The target is a contact-dependent growth inhibition system immunity protein from an unclassified Curtobacterium.

Here is its sequence: MKPSLERLRELGALAPHVYDFLAAYFNYDWDLDYADAESLYADSLDRLRPTARDQYVAEARLLERELPDDESVLEYIYWVGAAIDFEGDFGVSPVEWLRGLVERLEHPRPLPSDHRESSSG

And here is our starting antibody Fv, numbered sequentially along each chain: VH: QVQLVESGGGVVRPGRSLRLSCAASGFDFSYKDMNWVRQAPGKGLEWVAYISSNGGDKYYRDSVKGRFTISRDDSKNTLYLQMNSLRTEDTAVYYCARSRPTIEYLDAFGVSMAVWGLGTTVTVSS VL: DIVMTQSPLSLSVTPGEPASISCRSSQSVEDDYGDNFLDWYLQKPGHSPQLLIYLASTRRSGVPDRFSGSGSGTEYTLKISRVEAEDVGVYYCMQSYEAPATFGQGTKLEIK

This is the structural model for those sequences.
Amino acid sequence: MKPSLERLRELGALAPHVYDFLAAYFNYDWDLDYADAESLYADSLDRLRPTARDQYVAEARLLERELPDDESVLEYIYWVGAAIDFEGDFGVSPVEWLRGLVERLEHPRPLPSDHRESSSG
Amino acid sequence: QVQLVESGGGVVRPGRSLRLSCAASGFDFSYKDMNWVRQAPGKGLEWVAYISSNGGDKYYRDSVKGRFTISRDDSKNTLYLQMNSLRTEDTAVYYCARSRPTIEYLDAFGVSMAVWGLGTTVTVSS
Amino acid sequence: DIVMTQSPLSLSVTPGEPASISCRSSQSVEDDYGDNFLDWYLQKPGHSPQLLIYLASTRRSGVPDRFSGSGSGTEYTLKISRVEAEDVGVYYCMQSYEAPATFGQGTKLEIK
Repeated sequence: MKPSLERLRELGALAPHVYDFLAAYFNYDWDLDYADAESLYADSLDRLRPTARDQYVAEARLLERELPDDESVLEYIYWVGAAIDFEGDFGVSPVEWLRGLVERLEHPRPLPSDHRESSSG
Repeated sequence: QVQLVESGGGVVRPGRSLRLSCAASGFDFSYKDMNWVRQAPGKGLEWVAYISSNGGDKYYRDSVKGRFTISRDDSKNTLYLQMNSLRTEDTAVYYCARSRPTIEYLDAFGVSMAVWGLGTTVTVSS
Repeated sequence: DIVMTQSPLSLSVTPGEPASISCRSSQSVEDDYGDNFLDWYLQKPGHSPQLLIYLASTRRSGVPDRFSGSGSGTEYTLKISRVEAEDVGVYYCMQSYEAPATFGQGTKLEIK
């Protein structure tokens, strides 16, 4: 179901930190700064401070509830102006991408150079 | 291709003003934090000023506060540095530089300058 | 302002040999979460500076893996495992933990 433009604006106002993240990192030239989406996430979401992380998680979960299908996620991302190729950059559908965003915010990966350890289980 | 090109440098007497411009191309300027960095002849690098992507946050080194103003015009993809009351100590090559994108850092400034311009020379002498 | 002190200020290296440059800050540039707001830049002769390493140890995309950064708190090191002729220039550390961002004095790397 396609959300209206008014609804898209409302969701942007309710999820402003996620909006700003998408616009700042997935601008149309983001692949000039990052080799792939994983490196972008490692440099952004994984470095987010715990106190700020709770707010981002809450906003991403709101978006997941309010954008329940591929069409609604695609329309939101298009409206934000974020340059996300769901299949090419992530290998997933729009809804799967949004679920993945929520999971990455909830479970950030440790930085490779800190302890040379994999993610905790 | 990503490019930053500075202009507006020149030779001026102390007390005069200059306005530097930095033309950005090859990336979406409106989403990038920007900096000015200078280098006096034969000397090291010195950070001068910063402006956030939305223009809401500006920071300056103490020696230029009140004299220099950083600004941006996103419709022209251009960064500016207005330099008033110039002193001989302001003589330098001035670079504009684009910060890496940053997510919110509550306790830190967090600027890393990934893209640099070619520089423009400012000489302040009597 | 946080003062950044580099050592040595000049370094002459035989091609293929390692090099090490130290940077010390007048106060910690590590935040409460373990992130180190310390960058390394190279300025080759006649060129603009270029970012090599940010957040103390993260290489910028396209920077050769012979460059590595390490350190925490007030003590940071840039290492080049095998110096090449193209590595000649002046290396600067910079802290961005707090405004104003501040650079070290620079370390000039030359080939013997």

The structures and binding effects we'll discuss are all predictions, so experiments might tell a different story.

## Light-chain D35Q and L55Q

We begin with light-chain D35Q and L55Q, and computed binding goes down. In the parent, our best design so far, D35 in CDR-L1 forms salt bridges with target R47 and R49, while L55 in CDR-L2 rests against that same R47. The variant can't be placed reliably on the target. Losing the negative charge is a plausible cause, but so is losing the leucine's nonpolar surface.

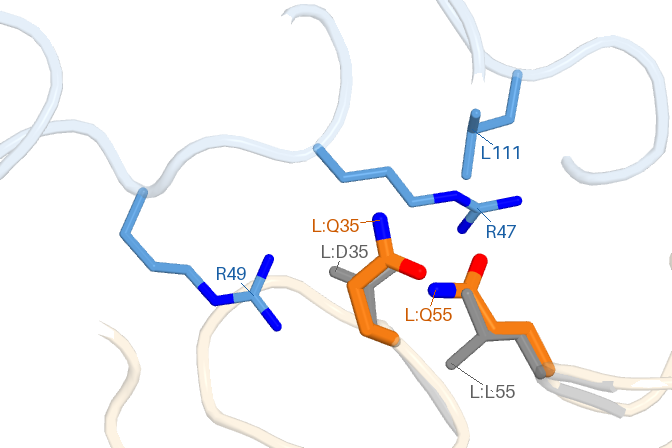
Light-chain D35Q and L55Q are laid onto the parent's pose near target R47 and R49, with old side chains gray, new ones orange and target residues blue. Throughout, dashed lines are the polar contacts of just the one model drawn; the description keeps to bonds found in a majority of the models.

## Heavy-chain E104L and L106N

Next come heavy-chain E104L and L106N, and the ranking hardly moves. Both sit in CDR-H3, where E104 only grazes target H17 and Y56, and L106 grazes target R49. Afterward, the new leucine brushes target Y56 and the asparagine finds no lasting partner. Little seems gained or lost, and we keep the parent.

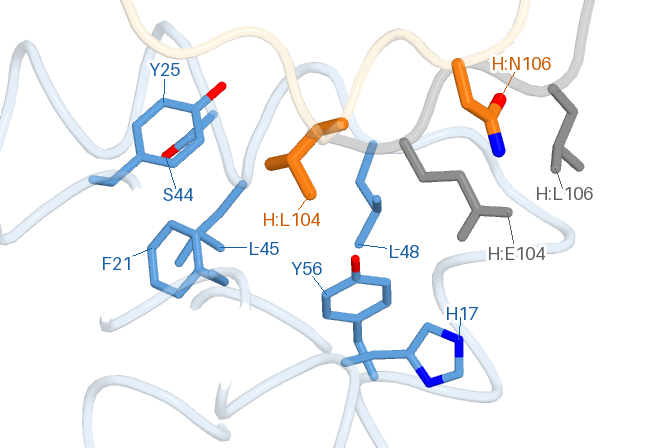
Heavy-chain E104L and L106N appear with target H17, Y25, S44, L48 and Y56.

## Heavy-chain K32Q and R100E

Pairing heavy-chain K32Q with R100E is expected to reduce affinity. K32 in CDR-H1 lies against target N27, and R100 in CDR-H3 makes a salt bridge with target D43. Glutamate would put like charges face to face, though without a dependable structure for this variant, repulsion remains an inference.

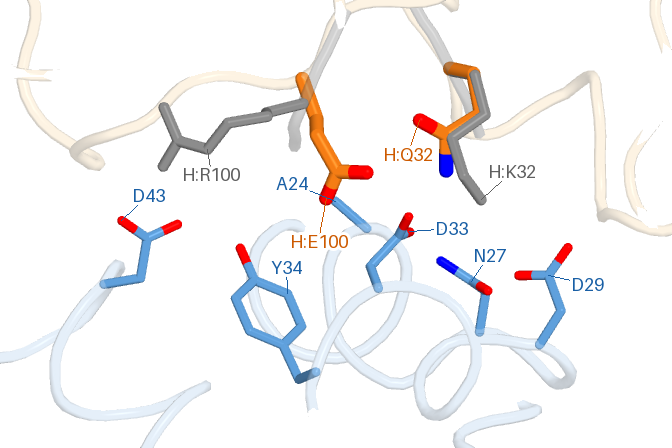
Heavy-chain K32Q and R100E are overlaid on the parent's pose beside target N27, D29 and D43.

## Heavy-chain R100N and light-chain Y54N

What about heavy-chain R100N with light-chain Y54N? This variant ranks lower. Both original residues hold target D43, the arginine by charge and the framework tyrosine by packing and a hydrogen bond. The new contacts are uncertain, but short, neutral asparagines probably struggle to fill those roles.

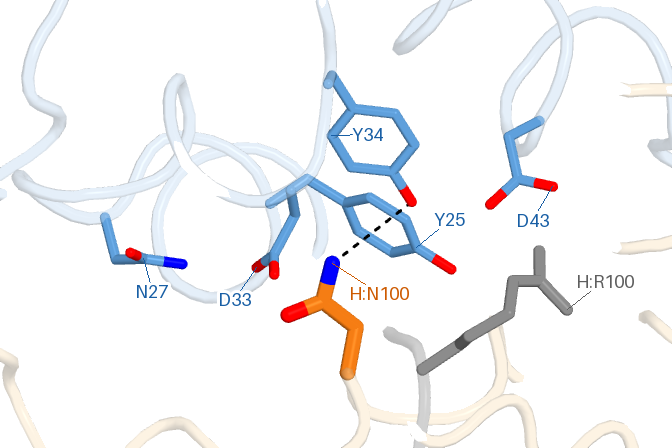
Heavy-chain R100N is shown with target D33, Y34 and D43.

## Heavy-chain P101S and light-chain D31Q

With heavy-chain P101S and light-chain D31Q, computed binding falls. P101 in CDR-H3 nestles against target Y25 and hydrogen-bonds to it through the backbone, while D31 in CDR-L1 pairs with target R49. No trustworthy arrangement emerges for the variant, and either change could be responsible.

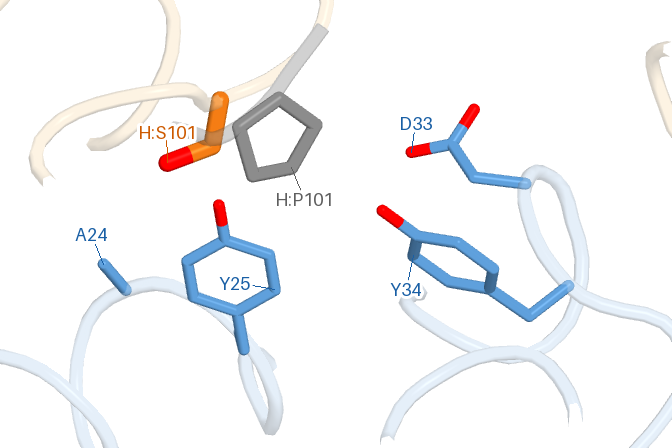
Heavy-chain P101S appears alongside target A24 and Y25.

## Heavy-chain R100E

Now take heavy-chain R100E alone: it ranks lower than the parent. Its placement is unresolved, but we learn that the charge reversal hurts even without heavy-chain K32Q. That suggests the salt bridge to target D43 matters.

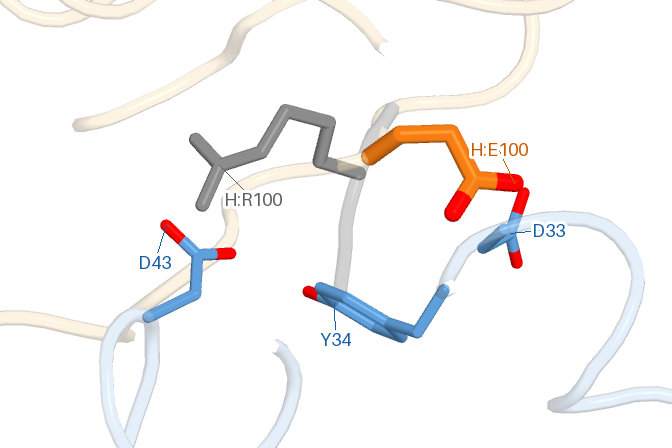
Heavy-chain R100E is superimposed on the parent's pose near target D33, Y34 and D43.

## Light-chain D31M

Light-chain D31M, on its own, is expected to reduce affinity. Methionine has no charge to reproduce the aspartate's salt bridge with target R49, and neither does the glutamine we saw earlier. That is a reasonable explanation, although we can't say where the methionine settles.

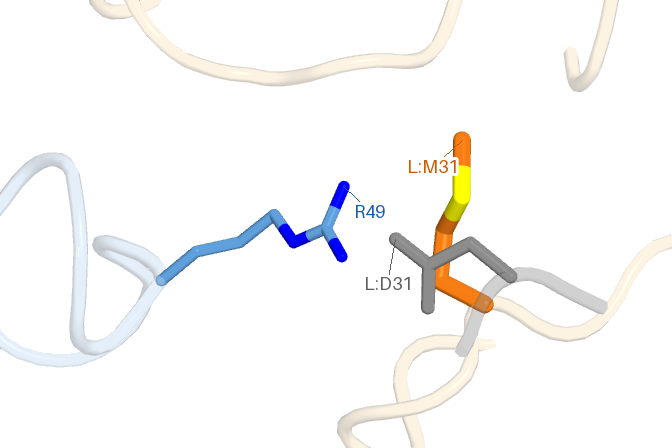
Light-chain D31M is drawn with target R49.

## Heavy-chain P101R

Computed binding goes down when the only change is heavy-chain P101R. Proline restricts the backbone, which may hold the loop in shape against target Y25. Both arginine and the earlier serine would release that restraint. The variant has no reliable bound structure to check this against, and our parent is still the starting design.

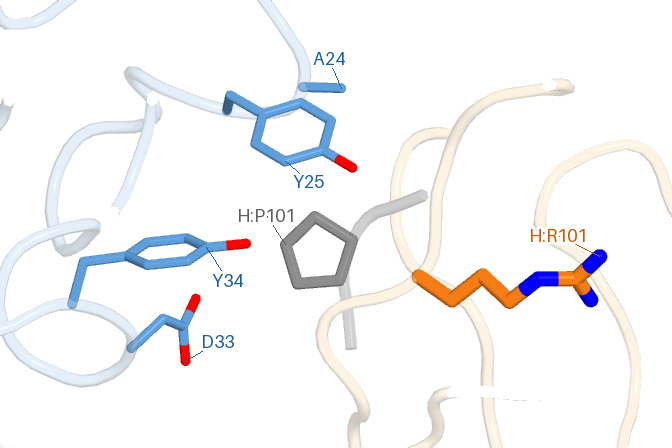
Heavy-chain P101R is shown among target A24, Y25, D33 and Y34.

## Heavy-chain Y31R and E104V

Heavy-chain Y31R and E104V arrive together, and computed binding goes up. In CDR-H1, the arginine keeps the tyrosine's contact with target A23 and adds a hydrogen bond to the backbone of target V80. The valine settles against target S44 and L48, whereas glutamate hardly reached the target. Heavy-chain F27 also gains a backbone hydrogen bond to target Y28.

Arginine's reach and valine's compact, nonpolar shape may both help, but we can't divide the credit. Remember that the variant with leucine at 104 showed no gain. We carry both changes forward.

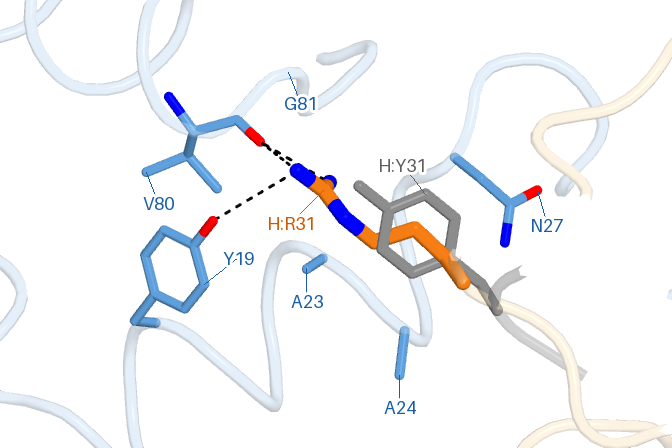
Heavy-chain Y31R appears with target A23, N27, V80 and G81.

## Heavy-chain R100K and light-chain S61A

On this new parent, heavy-chain R100K and light-chain S61A leave expected affinity about the same. Lysine preserves the salt bridge to target D43 but drops the arginine's hydrogen bond to target Y34, and heavy-chain R98 loses its bridge to target D29. Light-chain position 61, in CDR-L2, skims the target either way. Positive charge looks like the main requirement at heavy-chain 100. Neither change is kept.

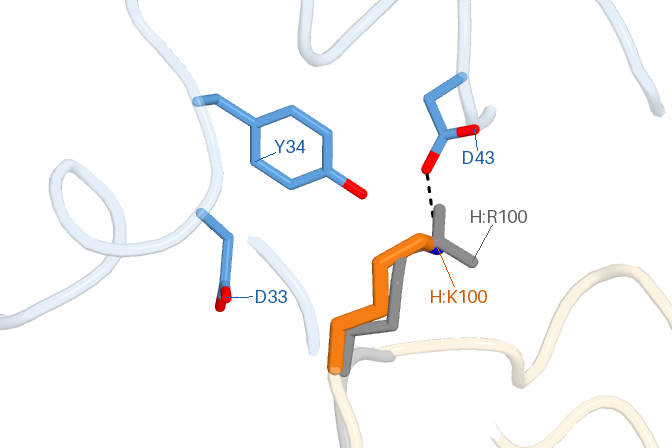
Heavy-chain R100K is drawn beside target D33, Y34 and D43.

## Light-chain D35E and Y54L

Consider light-chain D35E with Y54L. Computed binding drops sharply. In the parent, D35 bridges target R47 and R49, and Y54 leans on target D43; the variant has no convincing placement. Glutamate retains the charge, so its extra length, the loss of the tyrosine, or both may be to blame.

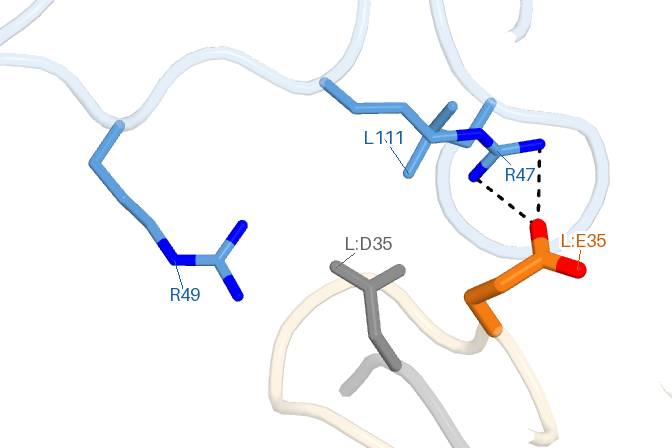
Light-chain D35E is shown with target R47, R49 and L111.

## Heavy-chain I103F

Heavy-chain I103F ranks about level with the parent. The CDR-H3 isoleucine fits against target D20 and Y25, while phenylalanine only brushes the latter. Heavy-chain P101 also loses its hold on target A24 and its hydrogen bond to target Y25, and heavy-chain R98 lets go of target D29. These losses don't explain the steady ranking. Isoleucine stays.

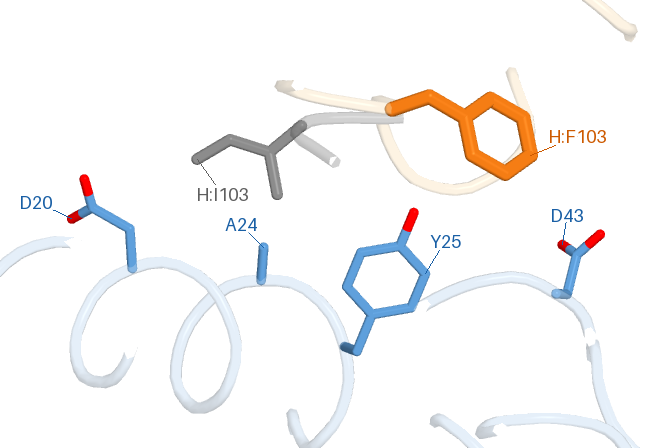
Heavy-chain I103F appears near target D20, A24 and Y25.

## Heavy-chain F27P and Y105H

Combine heavy-chain F27P and Y105H, and computed binding is essentially unchanged. In CDR-H1, proline touches target Y28 but gives up the backbone hydrogen bond to it, along with the contact with target D29. In CDR-H3, histidine stays against target R47 and adds a hydrogen bond to the backbone of target D43. Heavy-chain D28 and K32 pick up contacts too, so gains and losses may cancel. The parent stands.

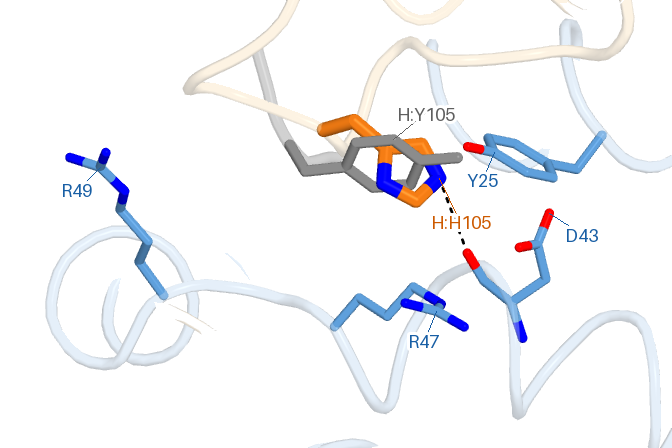
Heavy-chain Y105H is drawn with target D43, R47 and R49.

## Heavy-chain D28Q

Heavy-chain D28Q is expected to enhance affinity. This CDR-H1 residue keeps its contact with target Y28, now reaches target N27, and hydrogen-bonds through its backbone to target D29. Heavy-chain R31 also meets target N27, although heavy-chain K32 loses its hydrogen bond there and heavy-chain R98 loses its bridge to target D29. Removing a negative charge beside an acidic stretch plausibly helps. This variant becomes the parent.

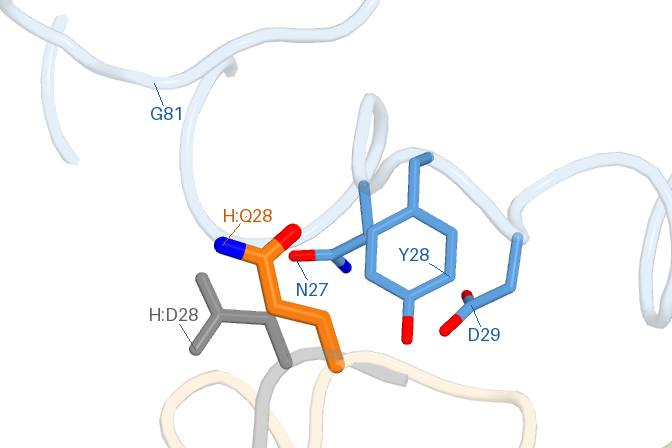
Heavy-chain D28Q is shown beside target N27, Y28 and D29.

## Light-chain R60Y

With light-chain R60Y, the variant ranks higher. The arginine in CDR-L2 scarcely meets target L32. Tyrosine hydrogen-bonds to that residue's backbone and to target D33, and both it and light-chain S61 rest against that aspartate. A ring tipped with a hydroxyl seems to fit here better than a flexible positive side chain. We keep it.

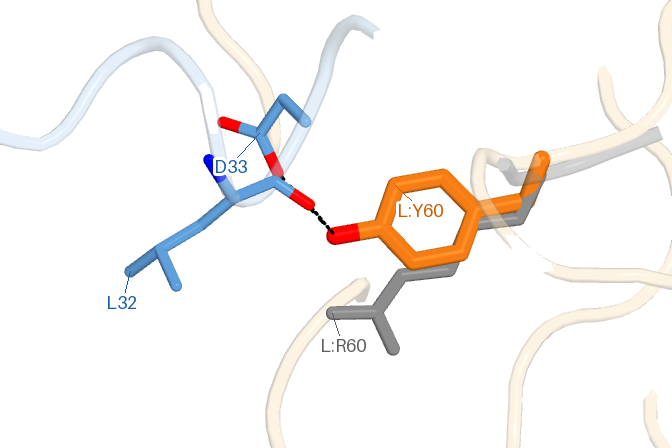
Light-chain R60Y appears with target L32 and D33.

## What this target wants

Our best design carries heavy-chain D28Q, Y31R and E104V, plus light-chain R60Y. It ranks far higher than the start, with moderate confidence in its predicted interface.

Here is its sequence: VH: QVQLVESGGGVVRPGRSLRLSCAASGFQFSRKDMNWVRQAPGKGLEWVAYISSNGGDKYYRDSVKGRFTISRDDSKNTLYLQMNSLRTEDTAVYYCARSRPTIVYLDAFGVSMAVWGLGTTVTVSS VL: DIVMTQSPLSLSVTPGEPASISCRSSQSVEDDYGDNFLDWYLQKPGHSPQLLIYLASTRYSGVPDRFSGSGSGTEYTLKISRVEAEDVGVYYCMQSYEAPATFGQGTKLEIK

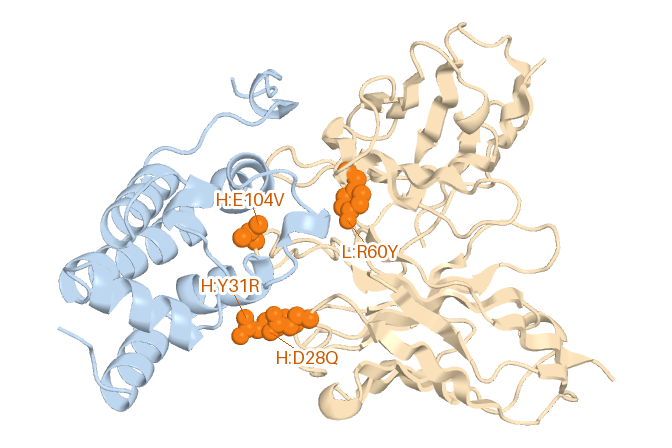
The whole final complex shows the target in pale blue and the binder in pale orange, with side chains that differ from the start as orange spheres.

So what do the predictions favor? First, matched charges. Target D43 is best met by arginine or lysine at heavy-chain 100, with light-chain Y54 alongside. Around target R47 and R49, the predictions favor keeping light-chain D35 and D31, although in the final structure it is heavy-chain D107 that pairs with target R49.

Second, they favor a close, nonpolar fit around target Y25, supplied by heavy-chain P101, I103 and V104, with phenylalanine tolerated at 103. Third, they favor residues that both pack and hydrogen-bond: glutamine at heavy-chain 28, tyrosine at light-chain 60, and arginine at heavy-chain 31, whose benefit we see only together with V104.

They argue against reversing the charge at heavy-chain 100, replacing heavy-chain P101, or neutralizing light-chain D31. Be wary, too, of altering light-chain D35 and Y54: neither is changed alone, but every variant involving them ranks lower, even when the charge is preserved.